Client: The target is a Bacteroidota sensor of an ECF-type sigma factor: MRKLLIVAWMFIGLSAIAQEQSEIEQDPKALEKINALRIAYISEKLGLTTEQAEKFWPVYREFSDKRRELRQELLVARKDLKPGEDPEKDARLMKLGLDLKQRELDLEKTYSERMLKVITAQQILSLRKAEGDFQVMLRDLIQQRRLMQQRNETIRERNQRLRQQDN

The starting binder is a nanobody, numbered sequentially along its chain: QVQLQESGGGLVQAGGSLRLSCAASGFTSSIYPIGWYRQAPGKEREFVAWILKSGFSDYADSVKGRFTISRDNAKNTVYLQMNSLKPEDTAVYYCARFELTPRGFLDYWGQGTQVTVSS

Predicted starting complex, target first:
């Protein structure tokens, strides 16, 4: 039975959001649509010109790919974890989590400098808000899907009870 | 009235080319992507390409280097230039537009145009 490490508890909110994003990104039926909508949303919020969009999106995609690789490294380490089995592995996972936070910050600094060559600082500030707003919309979509799934399961269970009562 | 209307499908020999068109009308916003999907017999509908108003675009790996998506904003028309066609490209090609609303995705689909690539 798989369980999260104590280190993972320190990031429960961030880990849950990151895991939901990873699950959506691994769903091939949804991935292309969501990527297109993300790019459209962010381009509009930043007010990118055609020239800016052509130069910005390759840089942003490279940044996003590297950021995803960092986050996936932690998810893979936690997936194979057997809690309490090896305290040295538990300690290494805790240290990995801290190291990955530092590396993500360094990545953001590097790519902010590259983005400033193509878009304005005001547009970079708008990027942070646009990313956050899009993540909220994705989270709300996932919530709506779960509520619909629970509703359908409840209806099926009620119908099964009614059929058993008729016997 | 919201419409996506495809044209340009047909029969072509392997190695040949076709150009598909998608005329979009009745939409109040231009920010949402318009793209192409295809469905071969017995298979699920799959992504081909999409394009934004700005011209920024992306492709499925299976068509990169052979297909080019473009748009004419004045005509509200999106094009798919298909070169080096293979029998595997045989499918019904659909133009699609996706919107994100507070209640979820809102998907618009054209009726589709048949592309048949003979060996």
């Amino acid at each position: 039975m798989r369980k999260l490490l104590i280190v993972a508890w320190m990031f429960i909110g961030l880990s849950a959001i990151a895991q939901e994003q990873s699950e959506i990104e691994q769903d091939p039926k949804a991935l292309e649509k969501i990527n297109a909508l993300r790019i459209a949303y962010i381009s509009e919020k930043l007010g990118l010109t055609t020239e800016q969009a052509e130069k910005f999106w390759p840089v942003y995609r490279e940044f996003s790919d590297k950021r995803r690789e960092l986050r996936q490294e932690l998810l893979v380490a936690r997936k194979d974890l057997k809690p309490g089995e090896d305290p040295e592995k538990d300690a290494r996972l805790m240290k990995l989590g801290l190291d990955l936070k530092q590396r993500e910050l360094d990545l953001e600094k590097t790519y902010s400098e590259r983005m400033l060559k193509v878009i304005t600082a005001q547009q970079i500030l708008s990027l942070r808000k646009a990313e956050g707003d899009f993540q909220v919309m994705l989270r709300d979509l996932i919530q709506q899907r779960r509520l619909m799934q629970q509703r359908n399961e409840t209806i099926r269970e009620r119908n099964q009870r009614l059929r058993q009562q008729d016997n | 009235q919201v419409q996506l209307q495809e044209s340009g499908g047909g029969l072509v020999q392997a190695g040949g080319s076709l150009r598909l068109s998608c005329a979009a009308s009745g939409f109040t916003s231009s920010i949402y992507p318009i793209g192409w999907y295809r469905q071969a017999p017995g298979k699920e509908r799959e992504f081909v390409a999409w394009i934004l108003k700005s011209g920024f675009s992306d492709y499925a790996d299976s068509v990169k280097g052979r297909f080019t998506i473009s748009r004419d904003n004045a005509k509200n028309t999106v094009y798919l230039q298909m070169n080096s066609l293979k029998p595997e490209d045989t499918a019904v090609y659909y133009c699609a537009r996706f919107e994100l609303t507070p209640r979820g995705f809102l998907d618009y689909w054209g009726q589709g145009t048949q592309v048949t690539v003979s060996s």

Where do they meet?

Consultant: At a mostly helical site. Target A36, L37, I39 and A40 form a nonpolar middle, flanked by W57 and a patch including F134, M137 and L141. Charged target residues K33, E44 and R61 border it. All structures and outcomes here are computed predictions, not measurements.

Client: How does a candidate with binder mutations F56W/D58T/R103Q/D107K fare?

Consultant: It ranks far lower than the start, with no reliable pose. Binder D58 and D107 originally form salt bridges with target R61 and K33. Both acids disappear, and the new lysine may repel target K33, though no single mutation can be blamed.

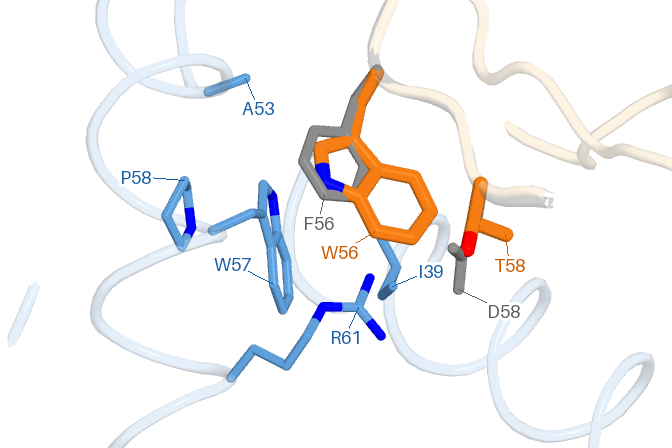
F56W/D58T overlaid on the earlier pose near target I39, W57 and R61, with old side chains gray, new ones orange and target residues blue. Throughout, dashed lines are the polar contacts of just the one model drawn; only those that persist from model to model count as bonds in the text.

Client: What about F56N/D58T/G104L/F105L?

Consultant: This also ranks far lower. Binder F56 normally rests against target I39 and W57, while binder F105 covers target K33, I34, L37 and L141. Losing these rings plausibly costs nonpolar contact, but the candidate's placement is too uncertain to tell.

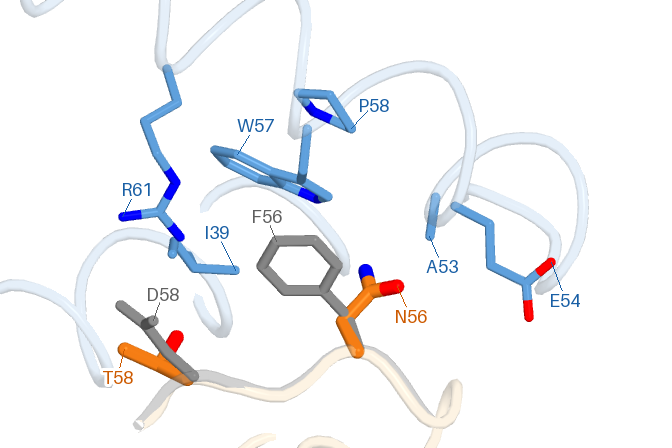
F56N/D58T overlaid on the earlier pose beside target I39, W57 and R61.

Client: And P102Q alone?

Consultant: The ranking is essentially unchanged. The backbone of this CDR3 proline hydrogen-bonds to target Q144, whereas glutamine only grazes target L141, so that bond appears dispensable. The start remains the working design.

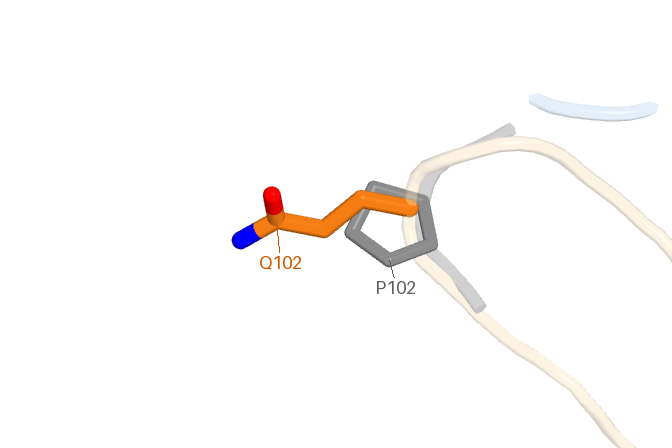
P102Q on the binder, with no target residue near enough to draw.

Client: What does F98L do?

Consultant: It lowers the rank. Binder F98, in CDR3, lies against target K33 and L37. Leucine is still hydrophobic but yields no dependable pose, suggesting that the ring's size or flat face matters.

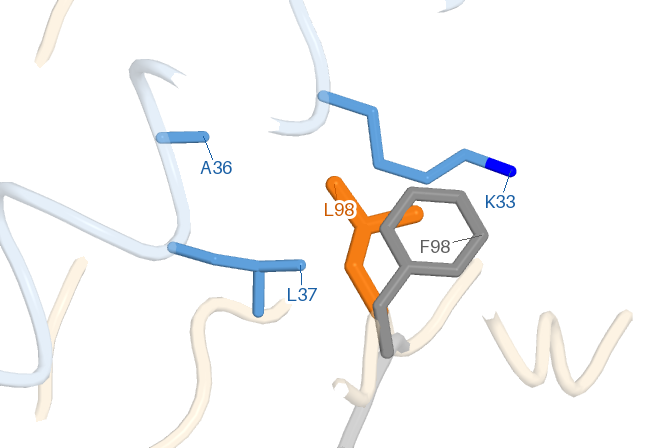
F98L beside target K33, A36 and L37.

Client: And F98D at the same position?

Consultant: That ranks lower too. Aspartate could in principle pair with target K33, but no trustworthy pose supports this. A short, charged side chain is probably a poor substitute for a ring against target L37.

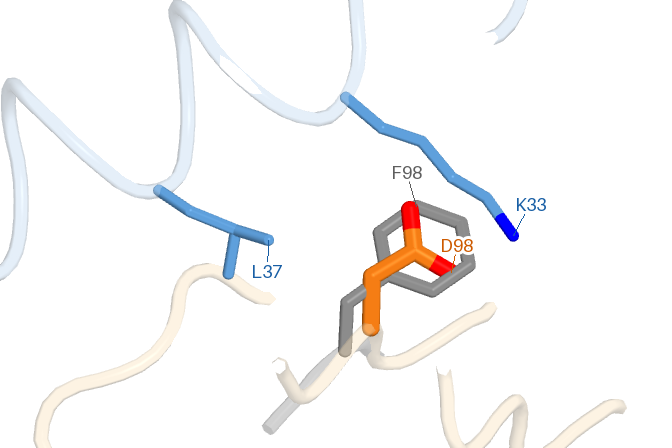
F98D with target K33 and L37.

Client: How about I31H/P33W/S54Q/D107W?

Consultant: The candidate ranks far lower and cannot be placed reliably. In the working design, binder I31 touches target E44, binder P33 sits against target A36 and L37, and binder S54 skims target T50 and A53. Tryptophan may crowd the proline's spot, and D107W removes the charge partner of target K33, but these effects cannot be separated.

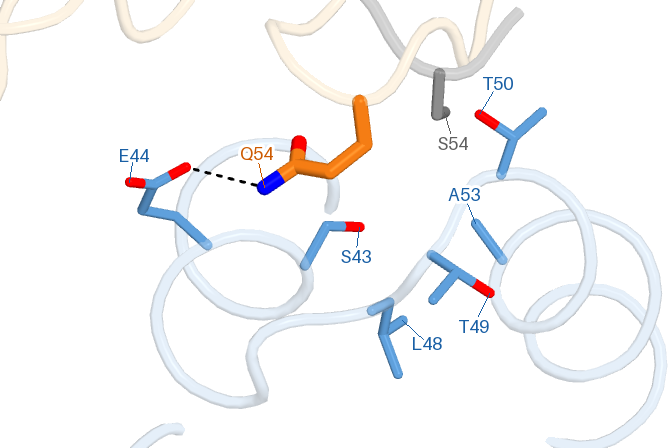
S54Q near target L48, T49, T50 and A53.

Client: What happens with F56I/D58E/F98E/F105E?

Consultant: It falls far down the ranking, with no clear pose. Binder F98 and F105 both cover target L37, and burying glutamates there would probably be costly. The binder also loses its ring beside target W57.

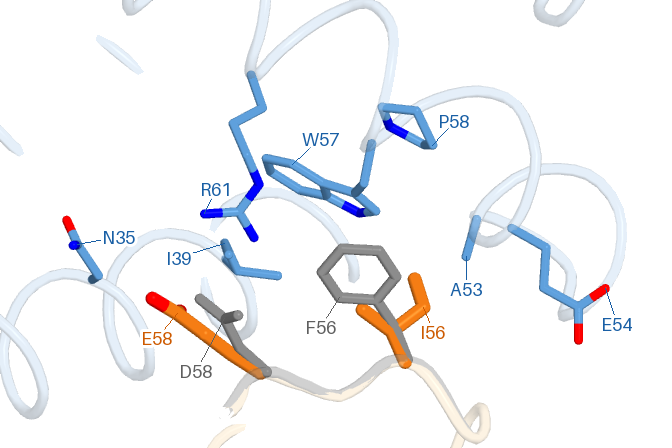
F56I/D58E overlaid on the earlier pose near target I39, W57 and R61.

Client: And L52W/E99D/L100M/F105D?

Consultant: It ranks lower. Binder L52 fits against target I39 and A40, binder L100 reaches target L37, F134 and M137, and binder E99 has little contact. Extra bulk at 52 or charge at 105 could disturb these nonpolar surfaces, but the new arrangement is unresolved.

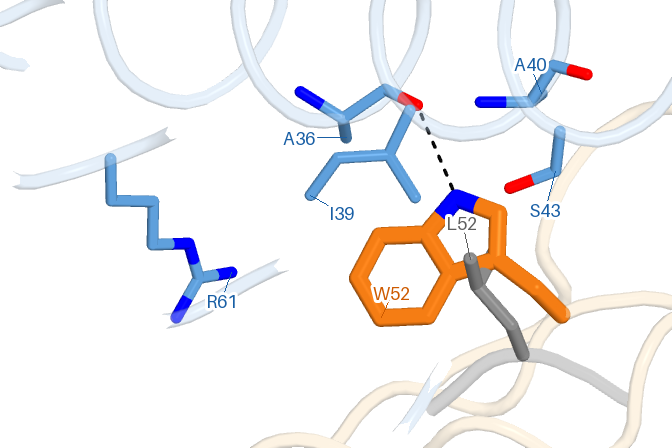
L52W beside target A36, I39, A40 and S43.

Client: What comes of D107E?

Consultant: It ranks about level and is not carried forward. Glutamate keeps the salt bridge with target K33, while binder P33 trades contact with target L37 for A40. Either acid length seems acceptable here.

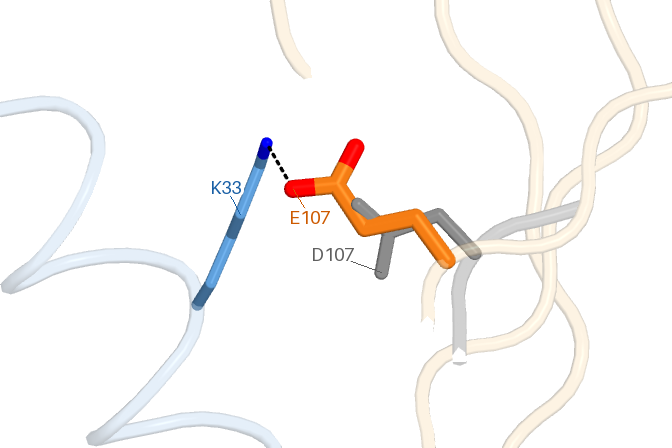
D107E with target K33.

Client: Where does Y32I/L52Y/D58G/F98N land?

Consultant: Far lower in rank. It replaces binder Y32 and F98, both aromatic neighbors of target L37, enlarges the side chain facing target I39 and A40, and removes the acid paired with target R61. Without a credible pose, any of these could be responsible.

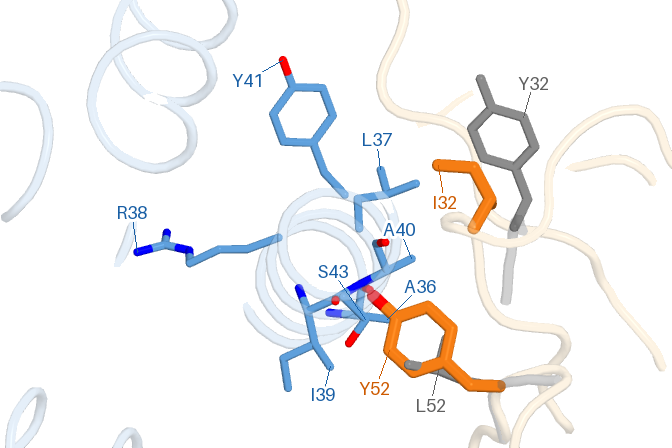
Y32I/L52Y overlaid on the earlier pose near target L37, I39, A40 and Y41.

Client: What about D58F by itself?

Consultant: That candidate ranks lower. Phenylalanine settles against target I39 and W57, but the salt bridge to target R61 is gone, and binder P33 loses touch with target L37. The added nonpolar contact apparently does not repay those losses.

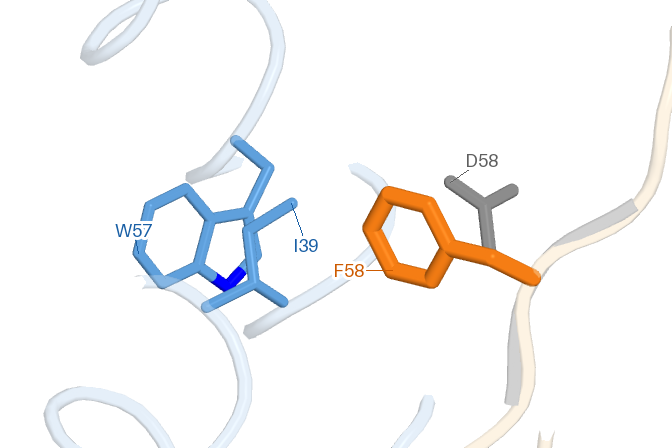
D58F beside target I39 and W57, with the old binder overlaid on the new pose.

Client: And L52V/F56Y/D58N/F98Y?

Consultant: The rank holds about steady, so the working design stays. Binder V52 and Y98 keep their predecessors' contacts. Binder Y56 adds target A53 and E54 and a hydrogen bond to target R61. Binder N58 gives up the salt bridge but hydrogen-bonds to target E32, as binder W50 now does. Similar side chains seem tolerated together, although gains may mask losses.

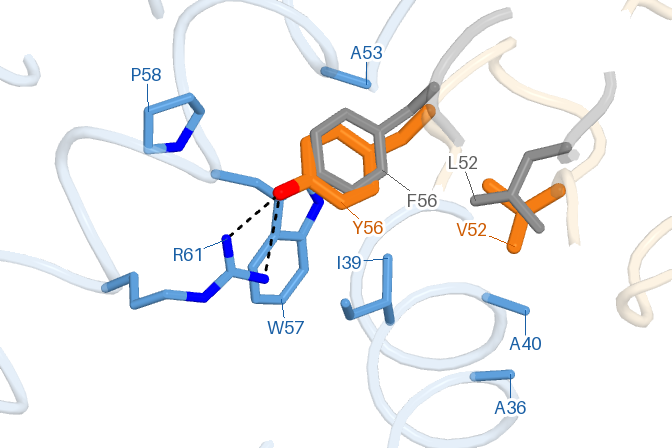
L52V/F56Y among target I39, A40, A53, W57 and R61.

Client: How does F105D do on its own?

Consultant: It ranks far lower. The ring spanning target K33, I34, L37 and L141 becomes a small acid, and no convincing pose remains. This isolates binder F105 as important, probably for covering nonpolar surface. The contacts do not explain why the earlier combination containing F105D suffers less.

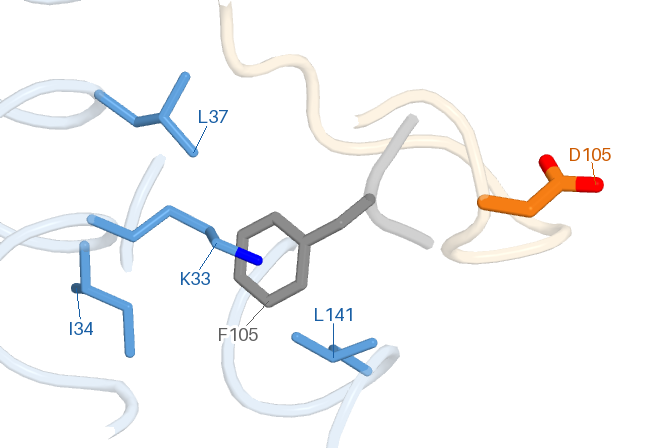
F105D overlaid on the earlier pose with target K33, I34, L37 and L141.

Client: And F56W alone?

Consultant: It comes out lower. Phenylalanine fits against target I39 and W57, whereas tryptophan leaves the placement uncertain. Being aromatic is apparently not enough, and the double ring may be too large.

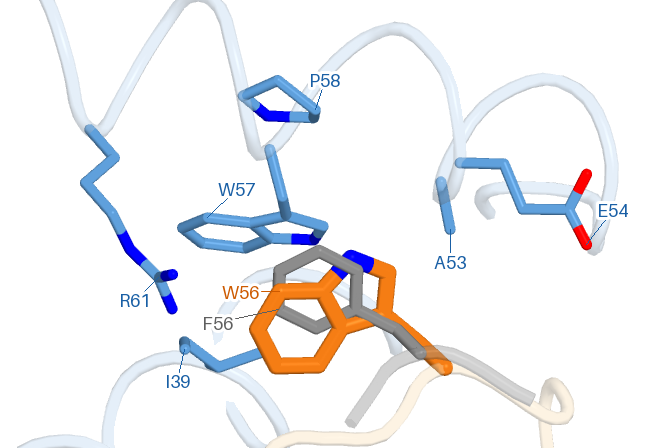
F56W near target I39, A53, E54 and W57.

Client: What of P33Q/D58G/L100N/P102I?

Consultant: This one ranks far lower, without a well-defined pose. Polar amides replace binder P33 and L100, which both meet target L37, and the acid facing target R61 goes. Poorer coverage of the nonpolar surface is a plausible cause, but nothing is isolated.

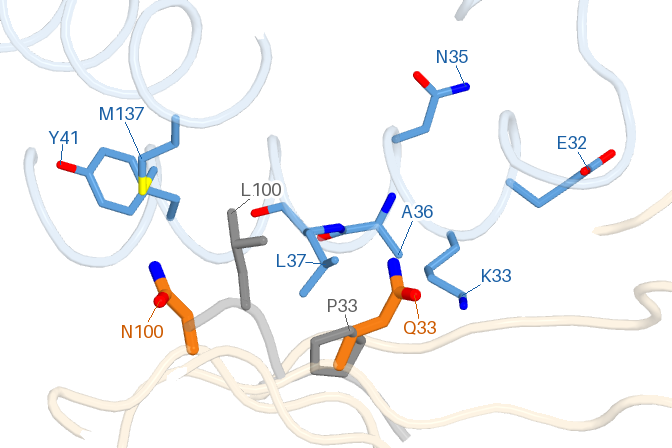
P33Q/L100N overlaid on the earlier pose near target A36, L37, Y41 and M137.

Client: How does L52I fare?

Consultant: It ranks higher and becomes the working design. Isoleucine touches target I39 and A40 just as leucine does, but binder P33 now also reaches target A40, and binder W50 contacts and hydrogen-bonds to target E32. Branching closer to the backbone may help these neighbors settle. The same additions appear in the level-ranking candidate containing L52V, so they may not be the whole explanation.

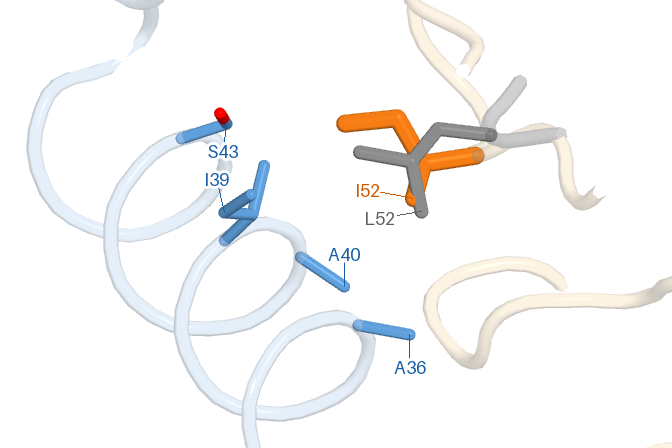
L52I beside target A36, I39, A40 and S43.

Client: And P33V/S54N/F56Y/R103L on top of that?

Consultant: It ranks higher again, and the mutations are kept. Binder N54 retains a backbone hydrogen bond with target T50 and adds a bond to the backbone of target L48. Binder Y56 meets target I39, A53, E54 and W57, as phenylalanine does after L52I. Binder V33 keeps target A36 and L37 but loses A40, and binder position 103 shifts from brushing target Q144 to brushing L141.

Elsewhere, binder I31 gains target Y41 and binder F105 gains target L138, while binder F47 and W50 let go of target E32. The new hydrogen bond and wider nonpolar coverage may outweigh the losses, but no mutation earns the credit alone.

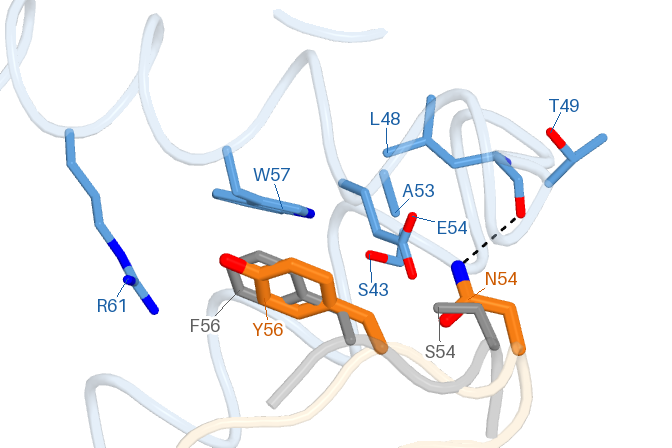
S54N/F56Y among target L48, T49, A53, E54 and W57.

Client: Which design is best overall?

Consultant: The one carrying P33V/L52I/S54N/F56Y/R103L, which ranks far higher than the start, with moderate confidence in its predicted interface: QVQLQESGGGLVQAGGSLRLSCAASGFTSSIYVIGWYRQAPGKEREFVAWIIKNGYSDYADSVKGRFTISRDNAKNTVYLQMNSLKPEDTAVYYCARFELTPLGFLDYWGQGTQVTVSS

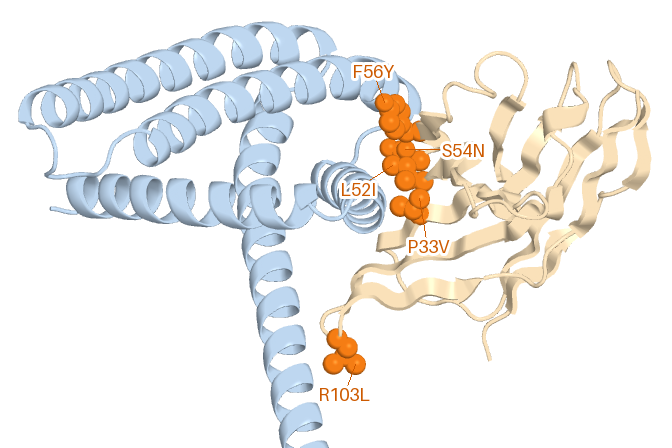
The whole final complex, with the target pale blue, the binder pale orange and side chains that differ from the start as orange spheres.

Client: So what does this target want from a binder?

Consultant: The predictions favor closely fitted nonpolar side chains with polar partners around them. In CDR3, that means binder F105 over target I34, L37, L138 and L141, and an aromatic ring at binder 98. Binder L100 covers target L37, F134 and M137, though it is never varied alone.

Binder 52 favors isoleucine against target I39 and A40, and binder 56 suits a single ring beside target W57. A compact residue at binder 33 appears to fit target A36 and L37, with binder W50 covering target A36 and I39.

At the rim, the modelled interface pairs an acid at binder 107 with target K33, binder K53 with target E44, and binder N54 with the target's L48 backbone. The predictions argue against acids at binder 98 or 105, leucine at 98, tryptophan at 56 and phenylalanine at 58. Large rings at binder 33 or 52 also look unfavorable, though that evidence comes only from combined mutations.